Biochemist: The starting design is a nanobody with this sequence: DVQLVESGGGLVQAGGSLRLSCAASGFFVALYDMYWGRQAPGKGREWVSDIKWSKNKTYYASSVKGRFTISRDNAKNTLYLQMNNLKPEDTALYYCVKGGVSGTSRPEVWGQGTQVTVSS

Its target is a DUF7709 domain-containing protein: MTVITGSTELSEINQKVVQDGEILPQVKLKDGSRVQTGTVATMLHNINLYNTGVRGEVEDELILAIPTLFKVGMFELFSVDEWIQGDNLGRRFVGEKAKAFLESQA

A model of the two together, with the target as the first chain:
Amino acid sequence: MTVITGSTELSEINQKVVQDGEILPQVKLKDGSRVQTGTVATMLHNINLYNTGVRGEVEDELILAIPTLFKVGMFELFSVDEWIQGDNLGRRFVGEKAKAFLESQA
Amino acid sequence: DVQLVESGGGLVQAGGSLRLSCAASGFFVALYDMYWGRQAPGKGREWVSDIKWSKNKTYYASSVKGRFTISRDNAKNTLYLQMNNLKPEDTALYYCVKGGVSGTSRPEVWGQGTQVTVSS
């Protein structure tokens, strides 16, 4: 049973959205933190799975992406409250977890 | 690696109090449902309490309601169980569990536990 933790596991998870042999590097931001490429694409893929009723690892993978989504400015462009709006269940799941993450860091 | 390490157990007289801690690593406790369970000698595992990631709602088994309080400290990434007015029947190995948000086939992770022994 695979335990998903940290950016190393995010690299493996993100391989699900690229062809075999594609390189998904980590990049270092100007503040010195590292982010795993492919994370937004994988999140969109997992939201689609979530919306079809898939649960379990998909939920953990969506949660794992959230710190990176904050680092790359996703929730500055679209606020967490905007993500919660409407009837898209997977988007709402991400928004609610992002809001909880933000509050846990305050 | 997801890891849960319980501490704070011990020997206490009936009527006493203990505070259990569960230090988590590899995930944020704020983002998951978290549980305390226990296993008394010769018995199966028993759910004790949980705290939901959303809105911090807390729930308790009828046998501990009003005596035990579940909480978490997100800055320390730690789950707590405050146990007051302890009784001999509370004697058990107490363990914390990382839950999820829904679904079947989702992995659950639990710690090795911390022993609580309540003398009469």

How does the nanobody sit?

Structural biologist: Against a mostly helical surface. Numbering each chain sequentially, its CDR1 loop puts Phe28 on target Phe101 and Leu31 among Ile63, Lys97, Ala100 and Phe101, while Tyr32 hydrogen-bonds to target Asp60. Trp53 in CDR2 covers target Glu96, Lys97 and Ala100, and CDR3 reaches target Glu59 and Phe93. These structures are computed, so every effect on binding is a prediction too, with no measurement behind it.

Biochemist: The first design changes the binder's glycine 26 to lysine and phenylalanine 28 to isoleucine, both in CDR1. What happens?

Structural biologist: The pair is predicted to boost binding. Gly26 only grazes target Ile4, whereas Lys26 forms a salt bridge with target Glu9. Ile28 trades target Phe101 for the nonpolar Ile4 and Pro67. Either substitution could help, and both enter the parent sequence, the best so far, on which the next design builds.

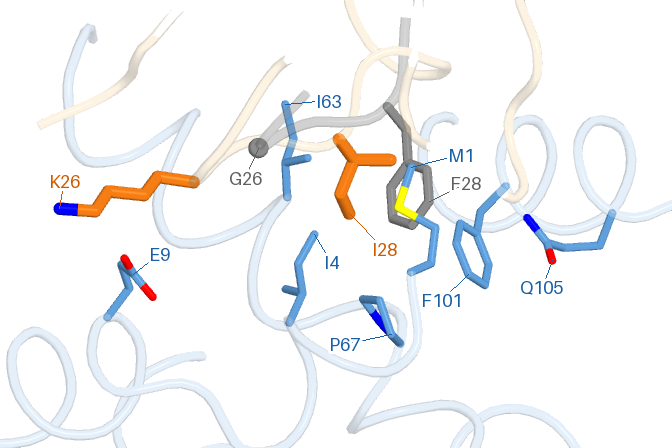
Glycine 26 to lysine and phenylalanine 28 to isoleucine near target Ile4, Glu9, Pro67 and Phe101, with old side chains gray, new ones orange and target residues blue. In every panel, a dashed line is a polar contact in that particular model; a bond that most other predictions lack is treated as absent in the text.

Biochemist: What about leucine 31 to histidine in CDR1, with threonine 104 to serine in CDR3?

Structural biologist: Computed binding goes down sharply, and no reliable pose emerges. Leu31 occupies a largely hydrophobic patch that probably suits polar histidine poorly. Thr104 has no stable contact to lose, though its substitution may contribute.

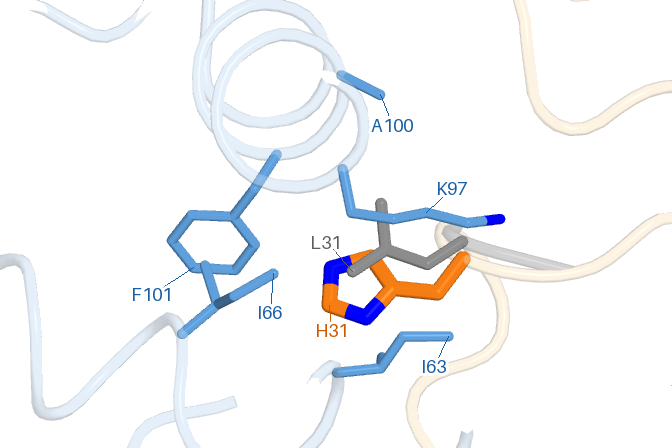
Leucine 31 to histidine, overlaid on the parent pose, near target Ile63, Ala100 and Phe101.

Biochemist: And alanine 30 to methionine in CDR1, with proline 107 to tyrosine in CDR3?

Structural biologist: This design is predicted to bind better and becomes the parent sequence. Ala30 just brushes target Ser104, while the longer Met30 lies across Ala100, Phe101 and Ser104. That plausibly outweighs the contacts lost between Leu31 and target Ala100 and between framework Asn74 and target Ser104. Tyr107 makes no consistent contact here.

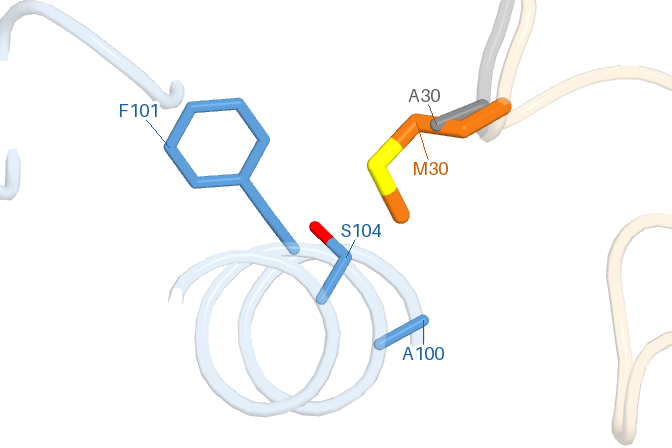
Alanine 30 to methionine beside target Ala100, Phe101 and Ser104.

Biochemist: How about tyrosine 32 to arginine in CDR1 and tryptophan 53 to lysine in CDR2?

Structural biologist: The predicted effect is strongly negative. Tyr32 rests on target Asp60 and Ile63, and Trp53 on Glu96, Lys97 and Ala100. Positive charges might seem suited to those acids, but flexible chains probably cannot replace the rings' broad surfaces. The new contacts are uncertain.

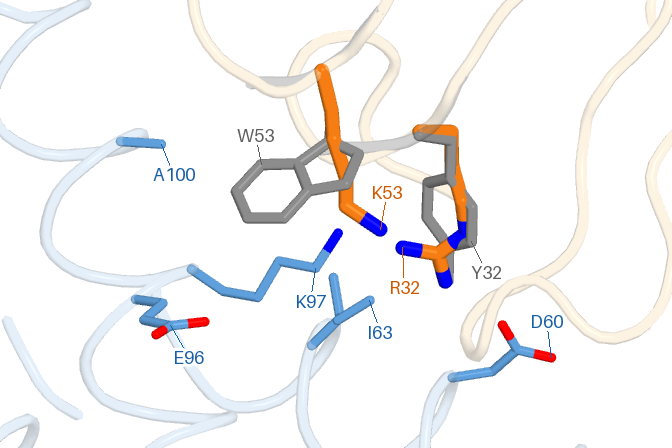
Tyrosine 32 to arginine and tryptophan 53 to lysine, overlaid on the parent pose, near target Asp60 and Glu96.

Biochemist: What follows from tryptophan 53 to aspartate, with lysine 98 to asparagine in CDR3?

Structural biologist: They are predicted to diminish binding. Asp53 loses the tryptophan's packing, and Asn98 loses the lysine's salt bridge to target Asp60. Binder Ser54 picks up target Ala100, and binder Thr104 and Ser105 hydrogen-bond to target Glu59, but apparently that does not compensate.

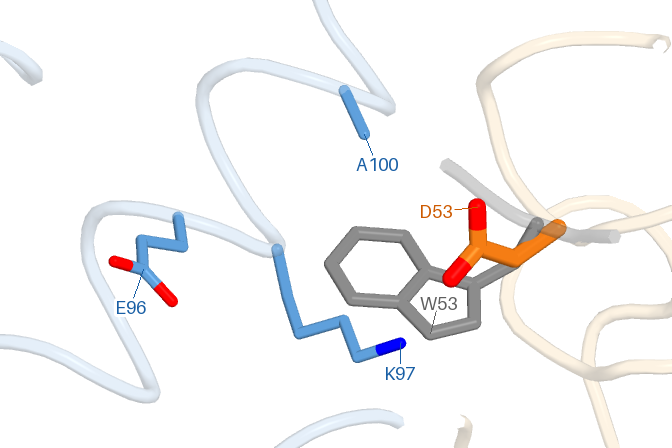
Tryptophan 53 to aspartate beside target Glu96, Lys97 and Ala100.

Biochemist: And leucine 31 to isoleucine with tyrosine 32 to arginine?

Structural biologist: That design is predicted to bind much worse, and its placement is unresolved. Isoleucine branches nearer the backbone, which at Leu31 hydrogen-bonds to target Lys97, and arginine removes the ring lying on target Ile63. Either could disturb the fit.

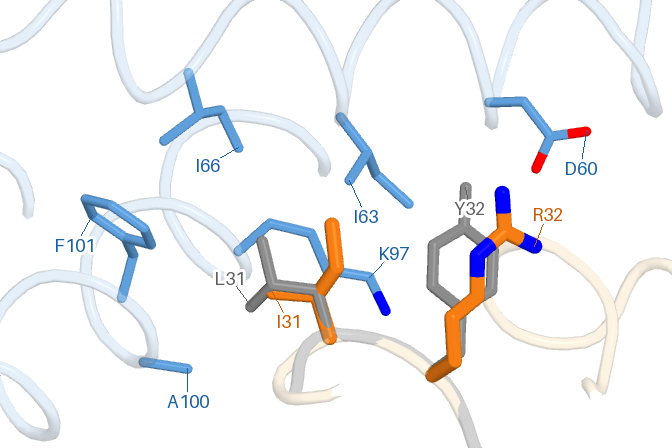
Leucine 31 to isoleucine and tyrosine 32 to arginine, overlaid on the parent pose, near target Asp60, Ile63 and Lys97.

Biochemist: What about isoleucine 28 to proline, with glutamate 108 to serine in CDR3?

Structural biologist: Computed binding goes down. Pro28 touches target Ile63 in place of Pro67. Ser108 removes a negative charge near target Asp60, which ought to help, so I suspect the lost Pro67 contact or proline's constraint on CDR1.

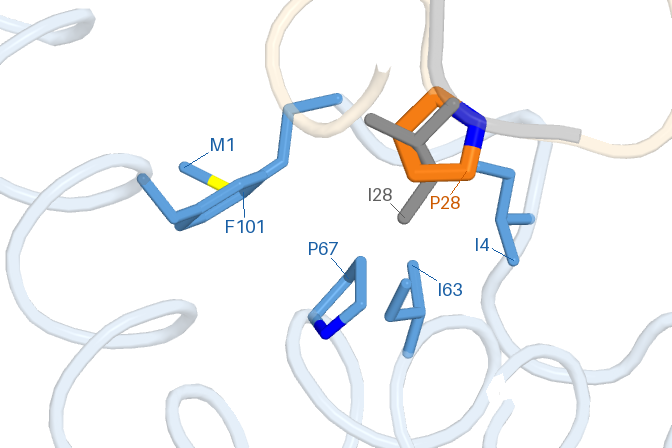
Isoleucine 28 to proline near target Ile63 and Pro67.

Biochemist: Methionine 30 to leucine and tryptophan 53 to alanine?

Structural biologist: Together they are predicted to diminish binding greatly, leaving no dependable pose. Alanine's methyl group cannot cover target Glu96, Lys97 and Ala100 as tryptophan does, and branched leucine may fit Ala100 and Phe101 less well than methionine.

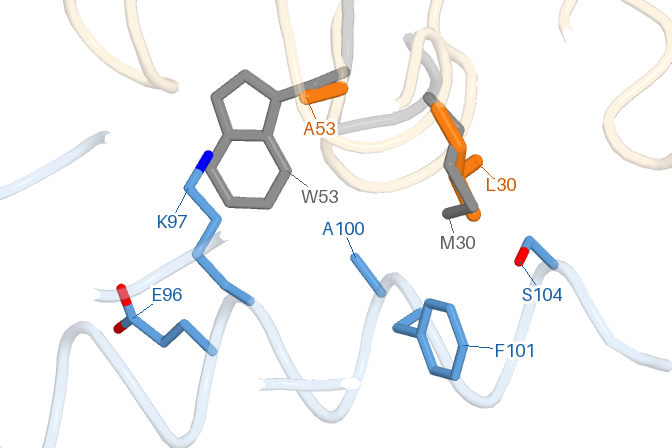
Methionine 30 to leucine and tryptophan 53 to alanine near target Glu96, Ala100 and Phe101.

Biochemist: Within CDR3, what do glycine 100 to serine and valine 101 to proline do?

Structural biologist: The predicted effect is positive, and both join the parent sequence. Val101 touches target Glu59, Ile63 and Phe93. Pro101 keeps only Glu59 of these, but adds a backbone hydrogen bond to target Lys97. Ser100 has no lasting contact, although replacing glycine and adding proline could both steady the loop.

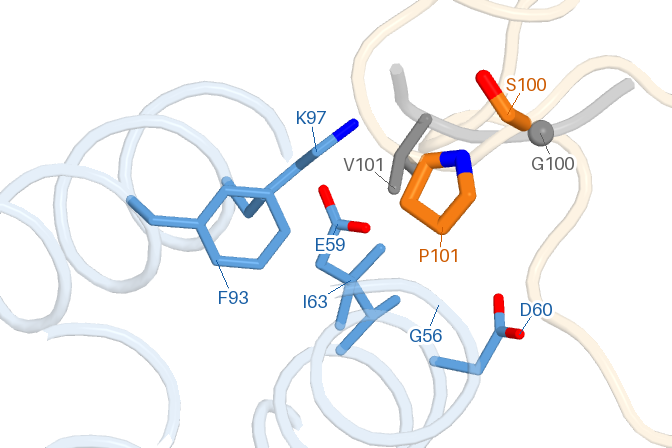
Glycine 100 to serine and valine 101 to proline near target Glu59, Phe93 and Lys97.

Biochemist: And tyrosine 32 to arginine with tryptophan 53 to glutamate?

Structural biologist: Computed binding goes down steeply, and the model cannot place the nanobody reliably. Both aromatic rings disappear, along with the hydroxyl that bonds to target Asp60. Glu53 might also be repelled by target Glu96.

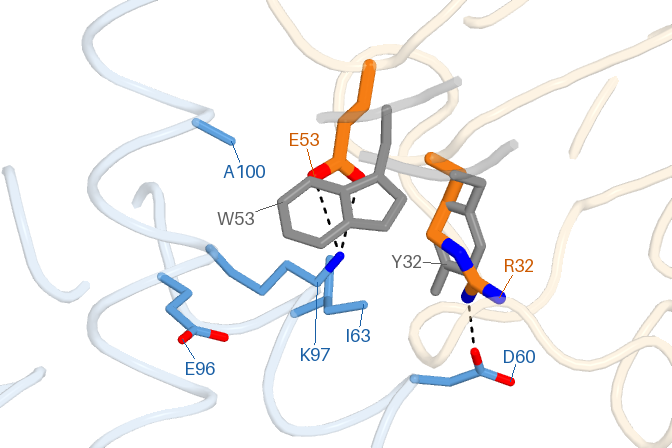
Tyrosine 32 to arginine and tryptophan 53 to glutamate near target Asp60, Ile63 and Glu96.

Biochemist: How do lysine 26 to threonine and leucine 31 to isoleucine fare?

Structural biologist: The design is predicted to bind far worse. Thr26 loses target Glu9, and Ile31 packs against target Ala100 instead of Lys97, though its backbone bond survives. The pose shifts: despite some new contacts, Ile28 leaves target Pro67, Met30 leaves target Phe101, and Tyr32 loses its bond to target Asp60. Either substitution could drive that movement.

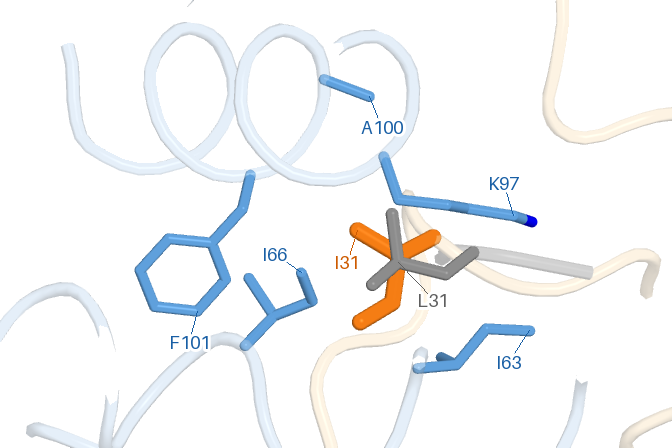
Leucine 31 to isoleucine among target Ile63, Lys97, Ala100 and Phe101.

Biochemist: What about methionine 30 to valine and leucine 31 to valine?

Structural biologist: The predicted effect is negative, and the contacts do not explain it. Val30 still meets target Phe101 and Ser104, Val31 keeps leucine's partners and adds target Ala100, and Lys26 regains its salt bridge. The shorter side chains may simply fill the space less snugly.

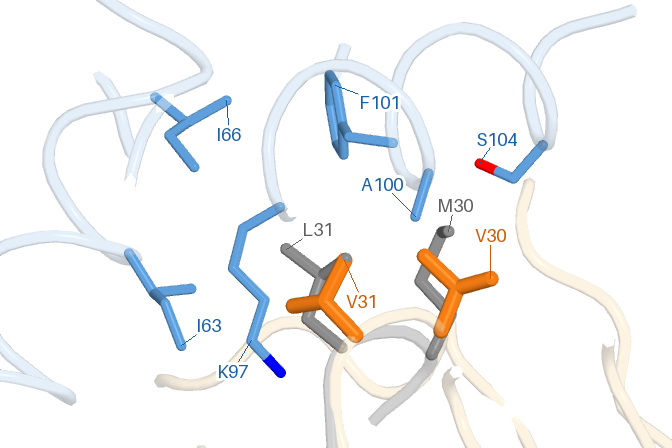
Methionine 30 to valine and leucine 31 to valine near target Ile63, Phe101 and Ser104.

Biochemist: Lysine 26 to serine, with tryptophan 53 to glutamine?

Structural biologist: That pair is predicted to diminish binding. Ser26 still engages target Glu9, now with a hydrogen bond, but Gln53 only skims target Lys97 and Ala100. Lys97 also loses its packing with binder Leu31 and its bond to binder Pro101, making the missing tryptophan the likelier cause.

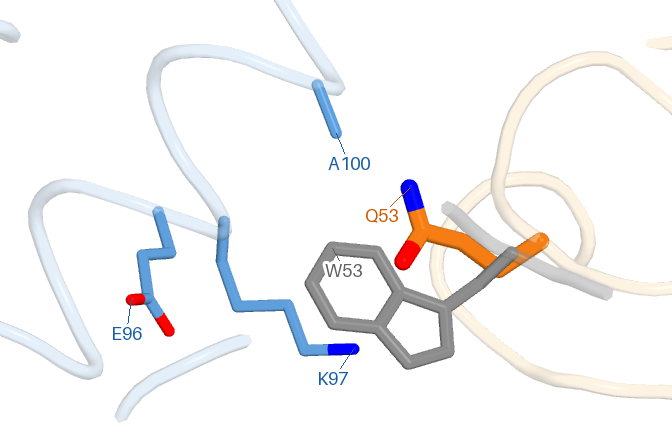
Tryptophan 53 to glutamine beside target Glu96, Lys97 and Ala100.

Biochemist: And tryptophan 53 to methionine with proline 101 to aspartate?

Structural biologist: Computed binding goes down a long way, with no trustworthy pose. Methionine is hydrophobic but lacks tryptophan's flat face, and aspartate would put a negative charge where Pro101 touches target Glu59. Both are plausible liabilities.

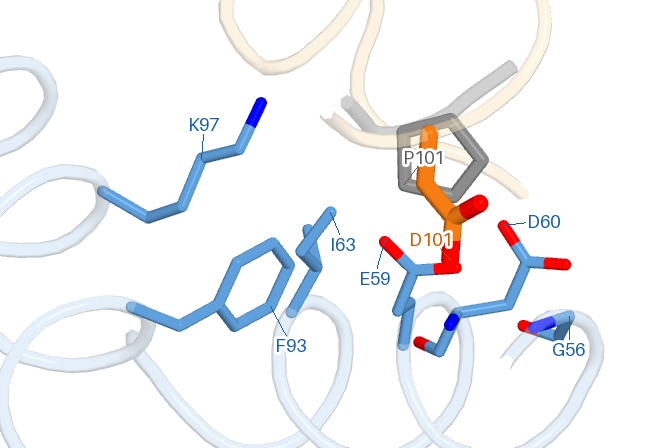
Proline 101 to aspartate, overlaid on the parent pose, near target Glu59, Asp60 and Lys97.

Biochemist: What happens with leucine 31 to tyrosine and tyrosine 32 to glycine?

Structural biologist: The predicted effect is heavily negative, and the binding geometry is unclear. Tyrosine may be too bulky for leucine's place between target Ile63 and Phe101, while glycine offers no side chain to target Asp60 or Ile63.

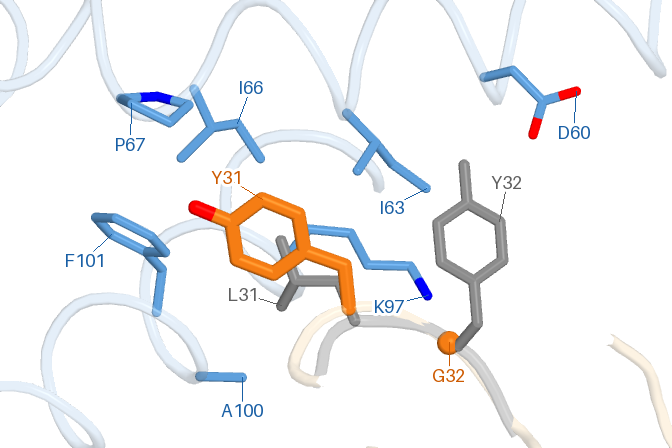
Leucine 31 to tyrosine and tyrosine 32 to glycine, overlaid on the parent pose, near target Asp60, Ile63 and Phe101.

Biochemist: How about isoleucine 28 to tyrosine and tyrosine 32 to phenylalanine?

Structural biologist: This design is predicted to bind much worse and finds no convincing pose. Phe32 keeps the ring but lacks the hydroxyl for target Asp60. That suggests the hydrogen bond matters, although Tyr28 could also crowd target Ile63 and Pro67, where isoleucine sits.

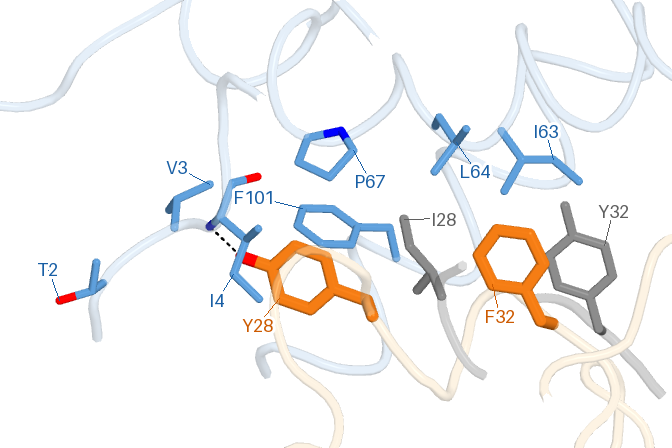
Isoleucine 28 to tyrosine and tyrosine 32 to phenylalanine near target Ile4, Ile63 and Pro67.

Biochemist: In CDR3, what about glycine 99 to leucine and glutamate 108 to aspartate?

Structural biologist: Computed binding goes up, and the parent sequence takes both. Neither new residue holds a target contact, so the benefit looks indirect. The shorter Asp108 no longer puts its charge close to target Asp60, and Leu99 may reshape the loop. Binder Pro101 exchanges its bond to target Lys97 for contact with Phe93, while binder Ser102 gains contact with target Arg55 and a backbone hydrogen bond to Glu59.

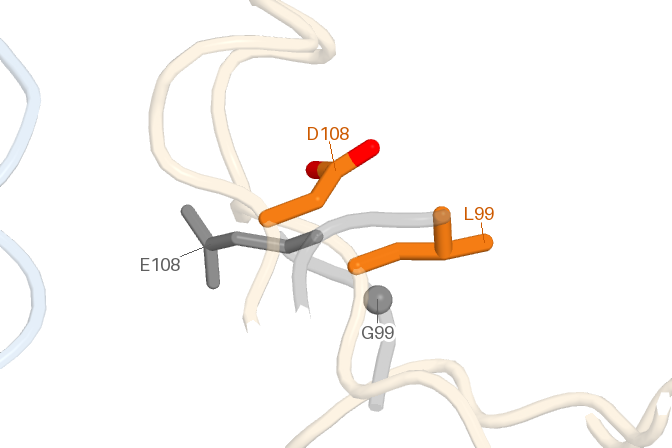
Glycine 99 to leucine and glutamate 108 to aspartate, with no target residue near enough to draw.

Biochemist: And lysine 26 to glycine with methionine 30 to alanine?

Structural biologist: Restoring those starting residues is predicted to diminish binding severely. Gly26 merely grazes target Ile4, Glu9 and Leu64, and Ala30 loses target Ala100 and Phe101, scarcely reaching Ser104. Reach appears valuable at one or both positions.

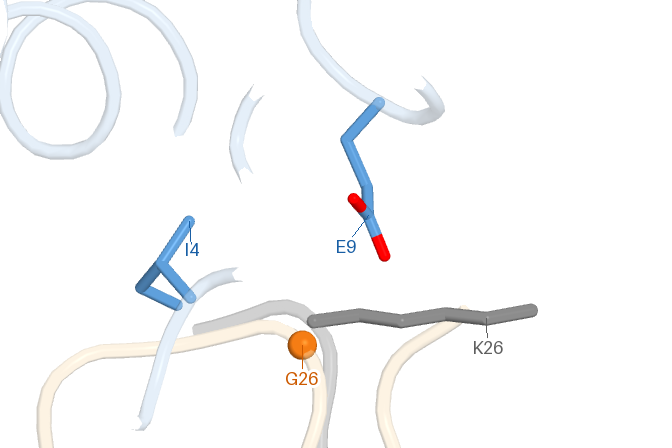
Lysine 26 to glycine near target Ile4 and Glu9.

Biochemist: What do isoleucine 28 to leucine and tyrosine 32 to lysine do?

Structural biologist: The predicted effect is strongly negative, with no settled pose. Leucine changes the shape presented to target Pro67. Lysine could in principle pair with target Asp60, but probably cannot reproduce the ring's fit against Ile63.

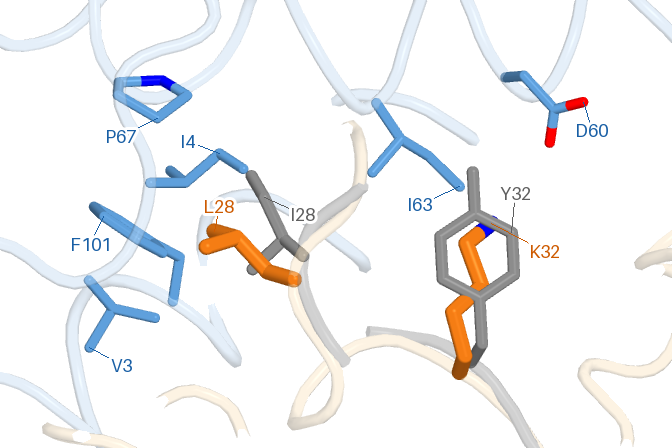
Isoleucine 28 to leucine and tyrosine 32 to lysine, overlaid on the parent pose, near target Asp60, Ile63 and Pro67.

Biochemist: Which design comes out best overall?

Structural biologist: The one carrying Lys26, Ile28, Met30, Leu99, Ser100, Pro101, Tyr107 and Asp108. It is predicted to bind far better than the start, with a confidently modeled interface. Its sequence is: DVQLVESGGGLVQAGGSLRLSCAASKFIVMLYDMYWGRQAPGKGREWVSDIKWSKNKTYYASSVKGRFTISRDNAKNTLYLQMNNLKPEDTALYYCVKLSPSGTSRYDVWGQGTQVTVSS

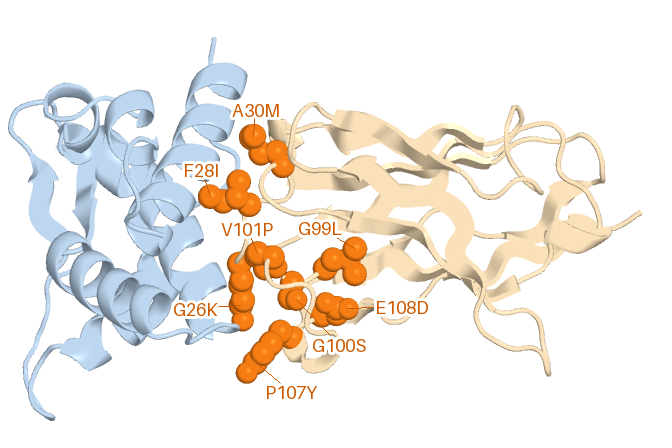
The final complex, with the target pale blue, the binder pale orange and side chains that differ from the start as orange spheres.

Biochemist: So what does this target want from a binder?

Structural biologist: The predictions favor a hydrophobic CDR1 core, with Ile28 on target Pro67, Met30 across target Ala100, Phe101 and Ser104, and Leu31 between target Ile63 and Phe101. Around it, they favor Tyr32's ring and hydroxyl at target Ile63 and Asp60, and Trp53's broad face over target Glu96, Lys97 and Ala100. The target's Glu9, Asp60 and Glu59 find charged or polar partners in binder Lys26, Lys98 and Ser102, respectively. In CDR3, Pro101 also meets target Glu59 and Phe93, and Tyr107 meets target Gly56.

The predictions disfavor replacing Leu31, Tyr32 or Trp53, even with similar residues, shortening positions 26 and 30, and probably bringing acidic side chains close to target Glu59 or Asp60. Since the substitutions all come in pairs, each preference at a single position remains an inference.